A phenylalanine on a loop, just ahead of a short strand, marks the binding site on this bacterial PilZ domain-containing protein. Aromatic rings, prolines and acidic side chains surround it. The starting design was a helical minibinder of 86 residues. All structures and outcomes described here were computed, and none has been tested in the laboratory.

Target sequence: MNDSNVLEKEKKLTDRLIQAISKLSLQRKKMLEELLHEWDRLDYREDSRIPCFFPVDYSTADRVYQDFINNLSNGGVFIETSASLREGQAISLIFTVPNLQNSFKISGTIVRTERDGIGVKFTKKLTSYQKELINSAIRPK

Starting binder sequence: MLERFLALPPNEENAKKKVRILRKYIEFIEEQKREKGVSEKAYRAYLNMAKKIIENLEKPEWRKLLTEEDKKTLEELKKKYEELKQ

Here is the predicted structure of the unmutated complex.
């Protein structure tokens, strides 16, 4: 019920935007298109993956695990594990980055399971600052 | 951390896991060296982590849990580690 209300409001907003866009001059449509492309470029940069191989402690409702993460983005990680885990499980992570004293404590949800591990989507994306801190610690200058 | 991973209870499943993780660690370091994808400081930190896993697996309580295949793999990975350390 609450999801249906949110989707209906979003659909009405989308319909209003489509109507408004159809009335724009060609020049203003092109300006809007350029703005939308700029948003896509910013999102792409924030979602880029950093190659990594960090130790991670993580937990589900039932158990605690010690494994390694690879491929970090602002929105998620992949955890190298053979553990029997399922999509949809809530998960809490703590990992450290080599060369940093900082640890990162993050909540997420398992969104993909594979033979070698699991893909985790973070509840809240890492900030640009947090991701840049990690990049500065491991990337060449 | 790495210390909690190293402190897993000694058993055959965890010994096999440690060898698998060491292999992936060495492969990752090799890739970063080829691509110049990490700073020298980070590269040395990764090597130090690999070194710690090797030293842990060489402890008697861990080494006795390895299959002959895993012992062969460990020796191969130790050779690669020495090459990467150069």
């Amino acid at each position: 019920m609450n999801d249906s209300n949110v989707l209906e409001k979003e659909k009405k907003l989308t319909d209003r935007l489509i109507q408004a866009i159809s009335k724009l001059s060609l020049q203003r449509k092109k300006m809007l298109e350029e703005l939308l492309h700029e948003w896509d470029r910013l999102d792409y940069r924030e979602d880029s993956r950093i190659p990594c191989f960090f130790p991670v402690d993580y937990s589900t409702a039932d158990r605690v695990y010690q494994d390694f993460i690879n491929n970090l983005s602002n929105g998620g990680v992949f955890i190298e594990t053979s553990a029997s885990l399922r999509e949809g499980q809530a998960i809490s992570l703590i990992f450290t980055v080599p060369n940093l004293q900082n640890s990162f404590k993050i909540s997420g949800t398992i969104v993909r399971t594979e033979r070698d591990g699991i893909g985790v989507k973070f509840t809240k994306k890492l900030t640009s600052y947090q991701k840049e801190l990690i990049n500065s610690a491991i990337r060449p200058k | 951390m790495l210390e909690r991973f190293l402190a897993l209870p000694p058993n055959e499943e965890n010994a096999k896991k440690k060898v698998r993780i060491l292999r992936k660690y060495i492969e990752f370091i090799e890739e970063q060296k080829r691509e110049k994808g990490v700073s020298e400081k980070a590269y040395r930190a990764y090597l130090n982590m690999a070194k710690k896993i090797i030293e842990n697996l060489e402890k008697p309580e861990w080494r006795k849990l390895l299959t002959e295949e895993d012992k062969k793999t460990l020796e191969e990975l130790k050779k690669k580690y020495e090459e990467l350390k150069q």

The binder's first helix lay against target Asp57, Gln66 and Phe68. Its second helix covered the loop phenylalanine, target Phe53, and reached Glu80, while the following loop and third helix met target Ile138, Pro98 and Asn99. Each round made one replacement in the running best, initially the starting design, and was compared with it.

Round 1 tested L66M, in a binder loop where Leu66 had no lasting contact with the target. Predicted binding was essentially unchanged. Methionine also stayed clear of the target, so the exchange probably had little to act on, and the starting design remained the running best.

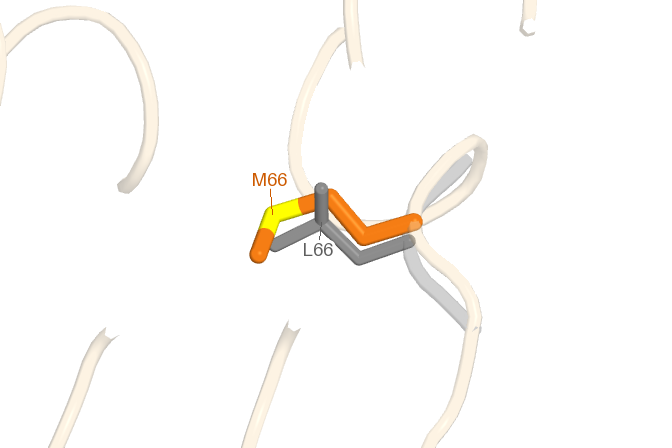
L66M, with the old side chain in gray and the new in orange; target residues, blue in these close-ups, are too distant to appear here. Each close-up shows one of several predicted models, with close polar atoms joined by dashes; only those that persist from model to model count as bonds in the text.

In round 2, I21V shortened a side chain in the binder's second helix that rested on target Phe53 and Phe68. This design was predicted to bind more tightly and became the running best. Val21 touched only Phe68. Valine keeps the branched, nonpolar shape of isoleucine with one carbon fewer, which may have eased crowding beside the aromatic rings.

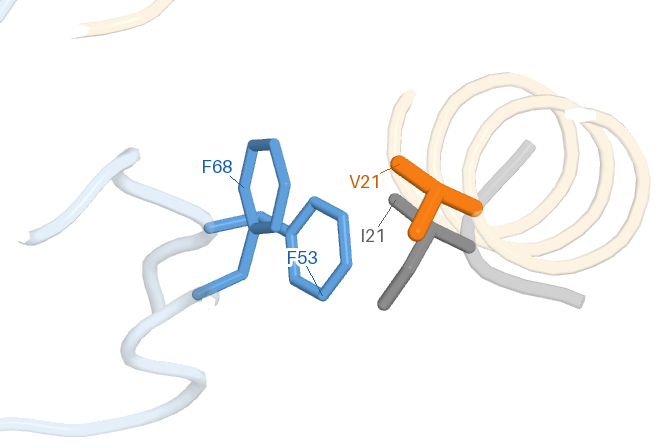
I21V with target Phe53 and Phe68.

Round 3 introduced M1I at the binder's N-terminus, where Met1 lay across target Pro55, Asp57, Ile94 and Phe95. The replacement was predicted to impair binding and was dropped. Ile1 exchanged the Phe95 contact for one with target Val56. A side chain that branches near the backbone may have adapted less well to this surface than flexible methionine.

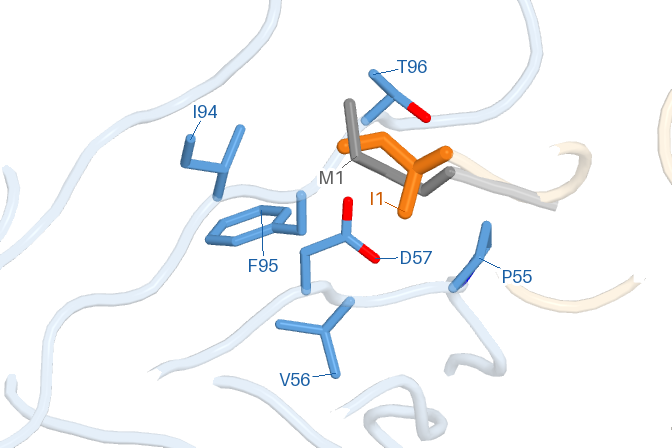
M1I among target Pro55, Val56, Asp57, Ile94, Phe95 and Thr96.

Binder Lys24, in the second helix, leaned on target Phe53 and Glu80 and formed a salt bridge with the latter. Round 4 replaced it through K24G. The variant was predicted to bind far more weakly and was rejected. No reliable arrangement of the complex emerged. Glycine removes both the charge and the hydrocarbon stem and tends to destabilize helices, so several losses may have combined.

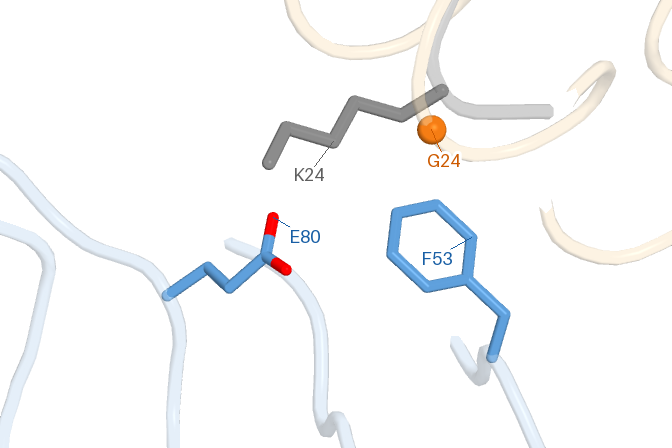
K24G beside target Phe53 and Glu80.

Round 5 made Y46H in the binder's third helix, where Tyr46 contacted target Phe53 and Pro98 in the running best. Binding was predicted to weaken, so tyrosine stayed. His46 held no consistent contact, suggesting that its smaller, more polar ring could not span the gap. Binder Val21 regained Phe53 and Lys24 paired with target Asp116, but Met1 lost much of its footing.

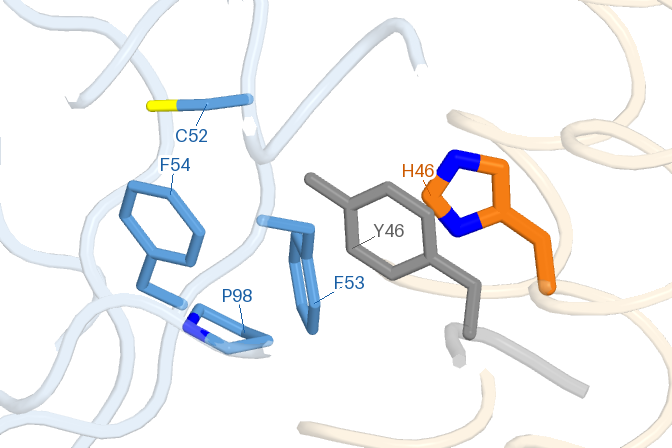
Y46H with target Cys52, Phe53, Phe54 and Pro98.

Round 6 applied M1S to the terminal methionine that covered target Pro55, Asp57, Ile94 and Phe95. It was predicted to improve binding and joined I21V in the running best. Ser1 gave up that packing and hydrogen-bonded to Asp57 through its backbone, while binder Leu2 left target Pro55. A small side chain may have let the end of the chain settle against the carboxylate.

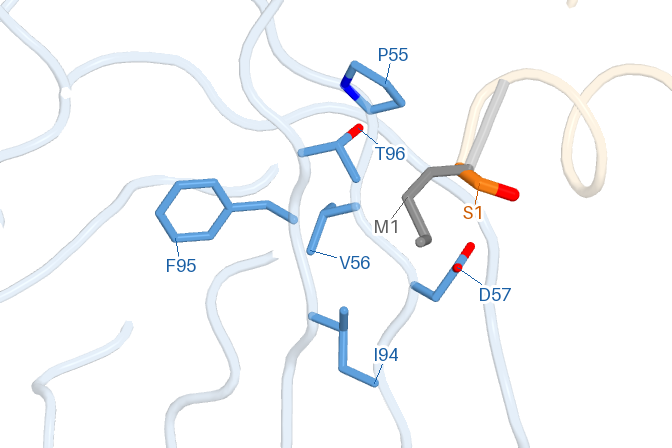
M1S near target Pro55, Asp57, Ile94 and Phe95.

In round 7, A45N altered a residue of the binder's third helix that sat against target Pro98. The design was predicted to bind more weakly and was set aside. Asn45 kept that contact and added a hydrogen bond to target Asn99. The bond may not have repaid the cost of drawing an amide out of water, or the lower helix propensity of asparagine.

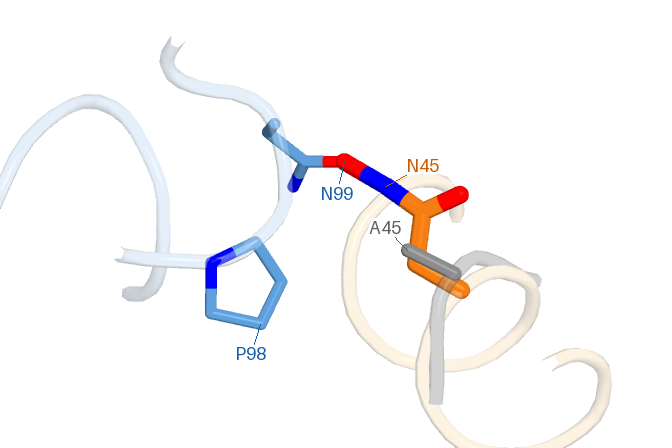
A45N facing target Pro98 and Asn99.

Round 8 tested K24R at the binder lysine that touched target Phe53 and paired with Glu80. Tighter binding was predicted, and the replacement was carried forward. Arg24 retained both the Phe53 contact and the salt bridge. Its flat guanidinium group can meet a carboxylate over a broader front and also suits aromatic neighbors, which plausibly accounted for the gain.

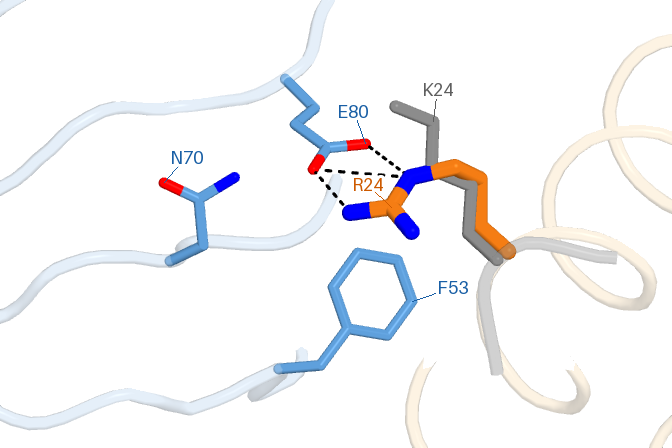
K24R with target Phe53, Asn70 and Glu80.

Round 9 applied S1N to binder Ser1, whose backbone was hydrogen-bonded to target Asp57. This was predicted to impair binding, and serine was retained. Asn1 made side-chain hydrogen bonds to target Asp57 and Thr96, and binder Leu2 reached target Phe68. The backbone bond was gone, however, so the larger side chain may have displaced the terminus from a better position.

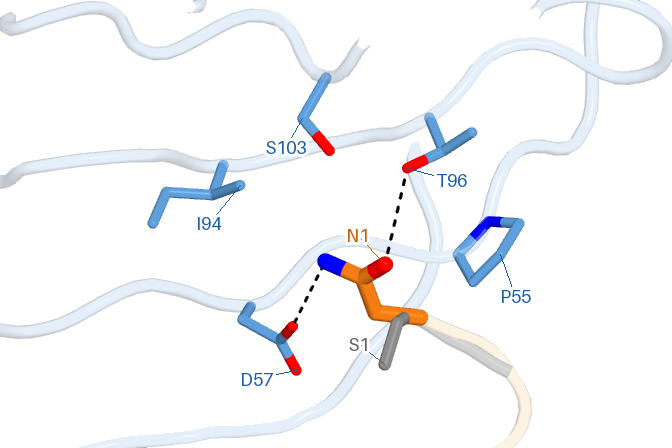
S1N near target Pro55, Asp57 and Thr96.

The replacement in round 10 was K36R, in a binder loop where Lys36 only grazed target Pro140. The design was predicted to bind about as tightly as the running best and was not adopted. Arg36 made the same glancing contact, as might be expected for similar side chains at the rim of an interface.

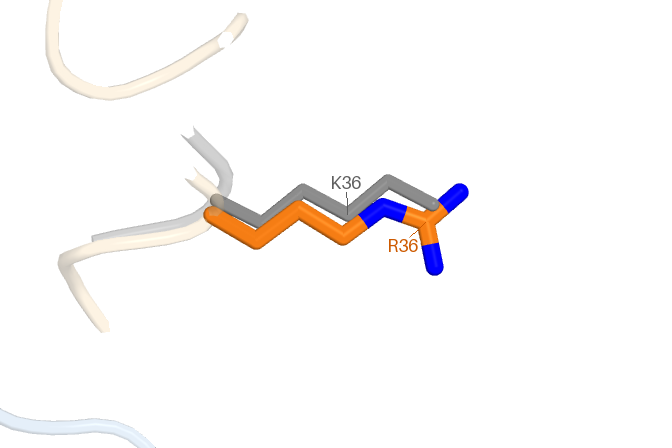
K36R, with no target residue near enough to be drawn.

In round 11, S1K replaced the binder serine whose backbone engaged target Asp57. Binding was predicted to be much weaker, and the variant was discarded. Lys1 merely brushed target Pro55, Asp57 and Thr96, forming no salt bridge. Binder Leu2 gained target Phe68, but Phe5 lost target Gln66. The long, charged side chain apparently unsettled the terminus despite the acid nearby.

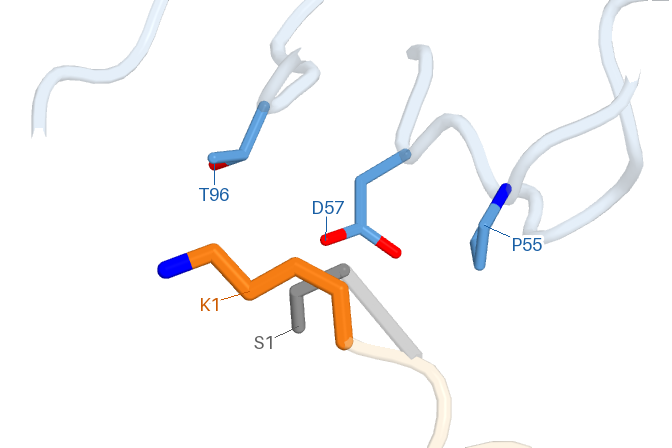
S1K with target Pro55, Asp57 and Thr96.

Round 12 made F28R in the binder's second helix, where Phe28 covered target Pro51, Cys52 and Phe53. The replacement was predicted to impair binding and was not kept. Arg28 touched only Pro51, hydrogen-bonding to its backbone. Binder Ser39 lost its backbone bond to target Ile138, although some packing appeared elsewhere. A charged side chain was probably a poor substitute for a ring on this nonpolar patch.

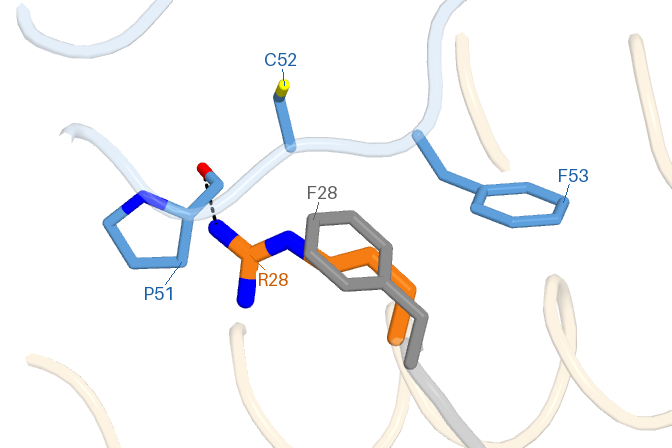
F28R against target Pro51, Cys52 and Phe53.

Round 13 tested S1D, again at the binder serine linked through its backbone to target Asp57. This variant was predicted to bind more weakly, leaving the running best unchanged. Asp1 preserved the backbone bond but placed its negative charge close to Asp57. Repulsion likely outweighed the new contacts of binder Ala45 with target Pro98 and binder Tyr46 with target Phe54.

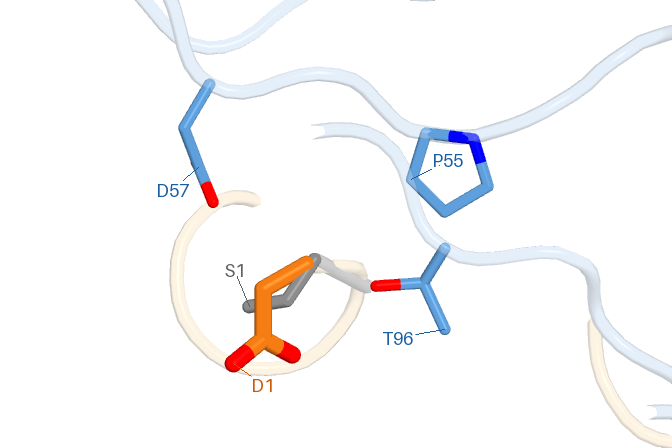
S1D beside target Pro55, Asp57 and Thr96.

In round 14, L8K replaced a binder loop residue that lightly touched target Gln66. No appreciable change in binding was predicted, and leucine remained. Lys8 hydrogen-bonded to the backbone of Gln66, but binder Lys17 lost its own bond to that backbone. One lysine seemed to have taken over from the other, and added packing elsewhere brought no evident benefit.

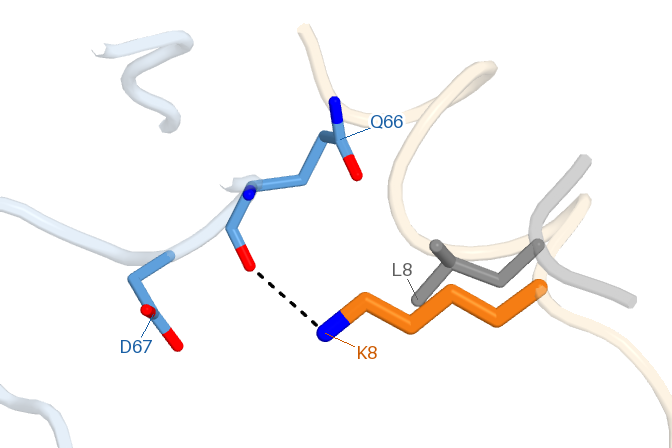
L8K near target Gln66 and Asp67.

Round 15 introduced S1Y where the backbone of binder Ser1 met target Asp57. It was predicted to impair binding severely and was rejected. The binder could no longer be placed on the target with any certainty, so individual contacts could not be interpreted. A bulky, rigid ring may have been too much for a position where small serine had fared best.

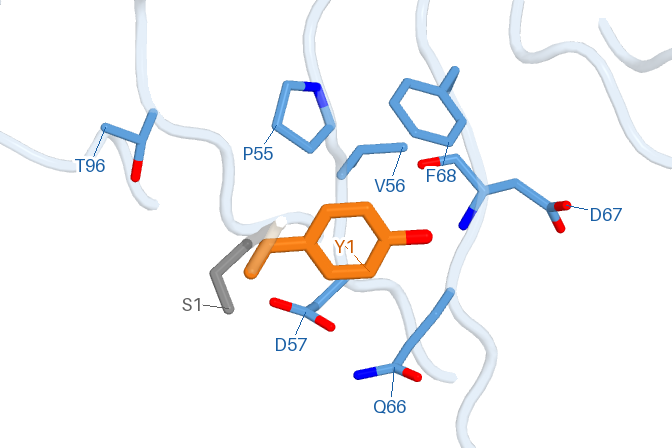
S1Y with nearby target residues including Pro55, Asp57, Gln66 and Phe68.

Round 16 applied R24M to the binder arginine that rested on target Phe53 and formed a salt bridge with Glu80. The design was predicted to bind much more weakly, so arginine stayed. Met24 touched both residues, and binder Tyr46 gained packing against target Phe53 and Phe54, but the salt bridge was absent. Together with the glycine result, this suggested that the position needed positive charge as well as length.

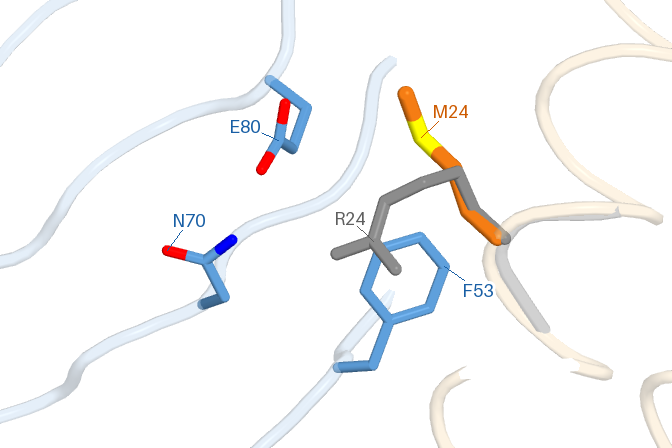
R24M with target Phe53, Asn70 and Glu80.

In round 17, Y25L replaced a tyrosine in the binder's second helix that contacted target Phe53 and Phe68 and hydrogen-bonded to the Phe53 backbone. This design was predicted to bind far more tightly and became the running best. Leu25 kept only the packing against Phe53. Binder Val21 now also reached Phe53 and Ala45 met target Pro98, while Arg4 stayed against target Asp57 without its salt bridge. The smaller, helix-favoring leucine may have let the helices seat more snugly, although the contacts alone did not explain so large a gain.

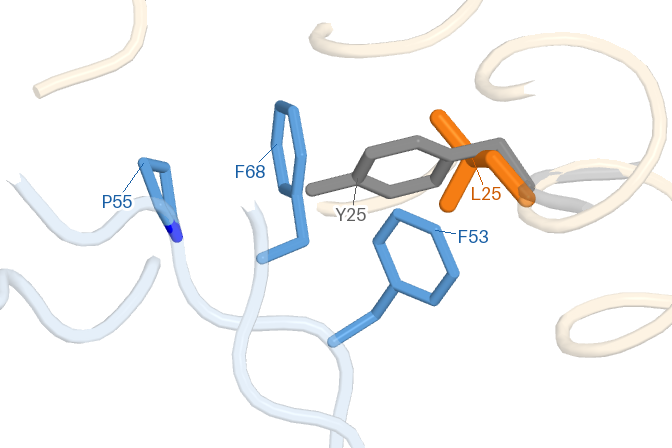
Y25L among target Phe53, Pro55 and Phe68.

Round 18 tested S39T in a binder loop, where Ser39 shared a backbone-to-backbone hydrogen bond with target Ile138. Predicted binding stayed about level, and the replacement was not adopted. Thr39 kept that bond and added one to the backbone of target Ala137, while the backbone of binder Gly37 engaged target Arg139. These bonds may have offered little over those available from water.

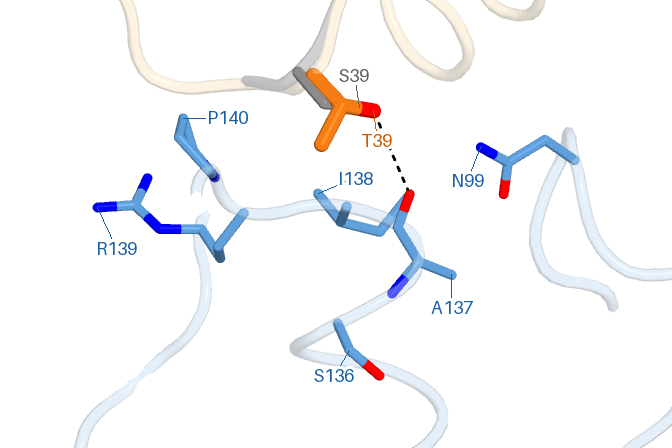
S39T alongside target Ala137, Ile138, Arg139 and Pro140.

The best design overall came from round 17 and carried M1S+I21V+K24R+Y25L. It was predicted to bind far more tightly than the starting design, and its interface was modelled with confidence.

Final binder sequence: SLERFLALPPNEENAKKKVRVLRRLIEFIEEQKREKGVSEKAYRAYLNMAKKIIENLEKPEWRKLLTEEDKKTLEELKKKYEELKQ

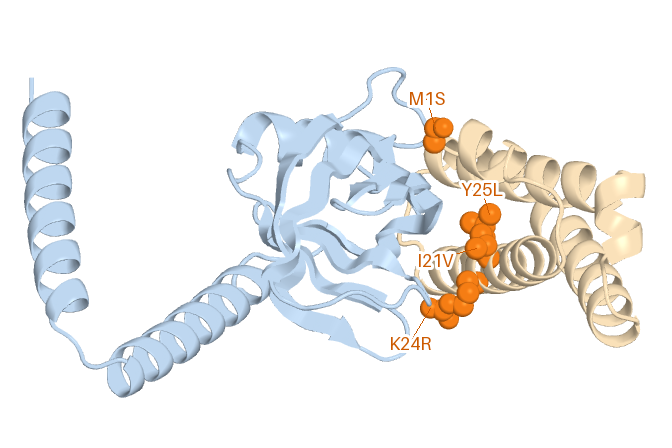
The final complex, with the target in pale blue, the binder in pale orange and the side chains that differ from the start as orange spheres.

The predictions favored a binder that surrounded target Phe53 and Phe68 with well-fitted nonpolar side chains. These were compact at binder positions 21 and 25, with valine and leucine, and large and aromatic at 28 and 46, with phenylalanine and tyrosine. In the final design, Tyr46 also hydrogen-bonded to the target's Phe53 backbone. Binder position 24 called for a long, positive side chain opposite target Glu80, preferably arginine. Position 1 did best with small, uncharged serine, whose backbone engaged target Asp57, and alanine was preferred to asparagine at position 45, beside target Pro98.

Binder Phe5 and Met49 completed the cover of target Phe68, and Lys17 paired with target Asp67, though none of these was varied. The predictions argued against bulky or charged side chains at binder position 1, loss of charge at 24, and more polar substitutes for the rings at 28 and 46. They gave no reason to pursue extra hydrogen bonds at the rim, which brought no gain at binder positions 8 and 39.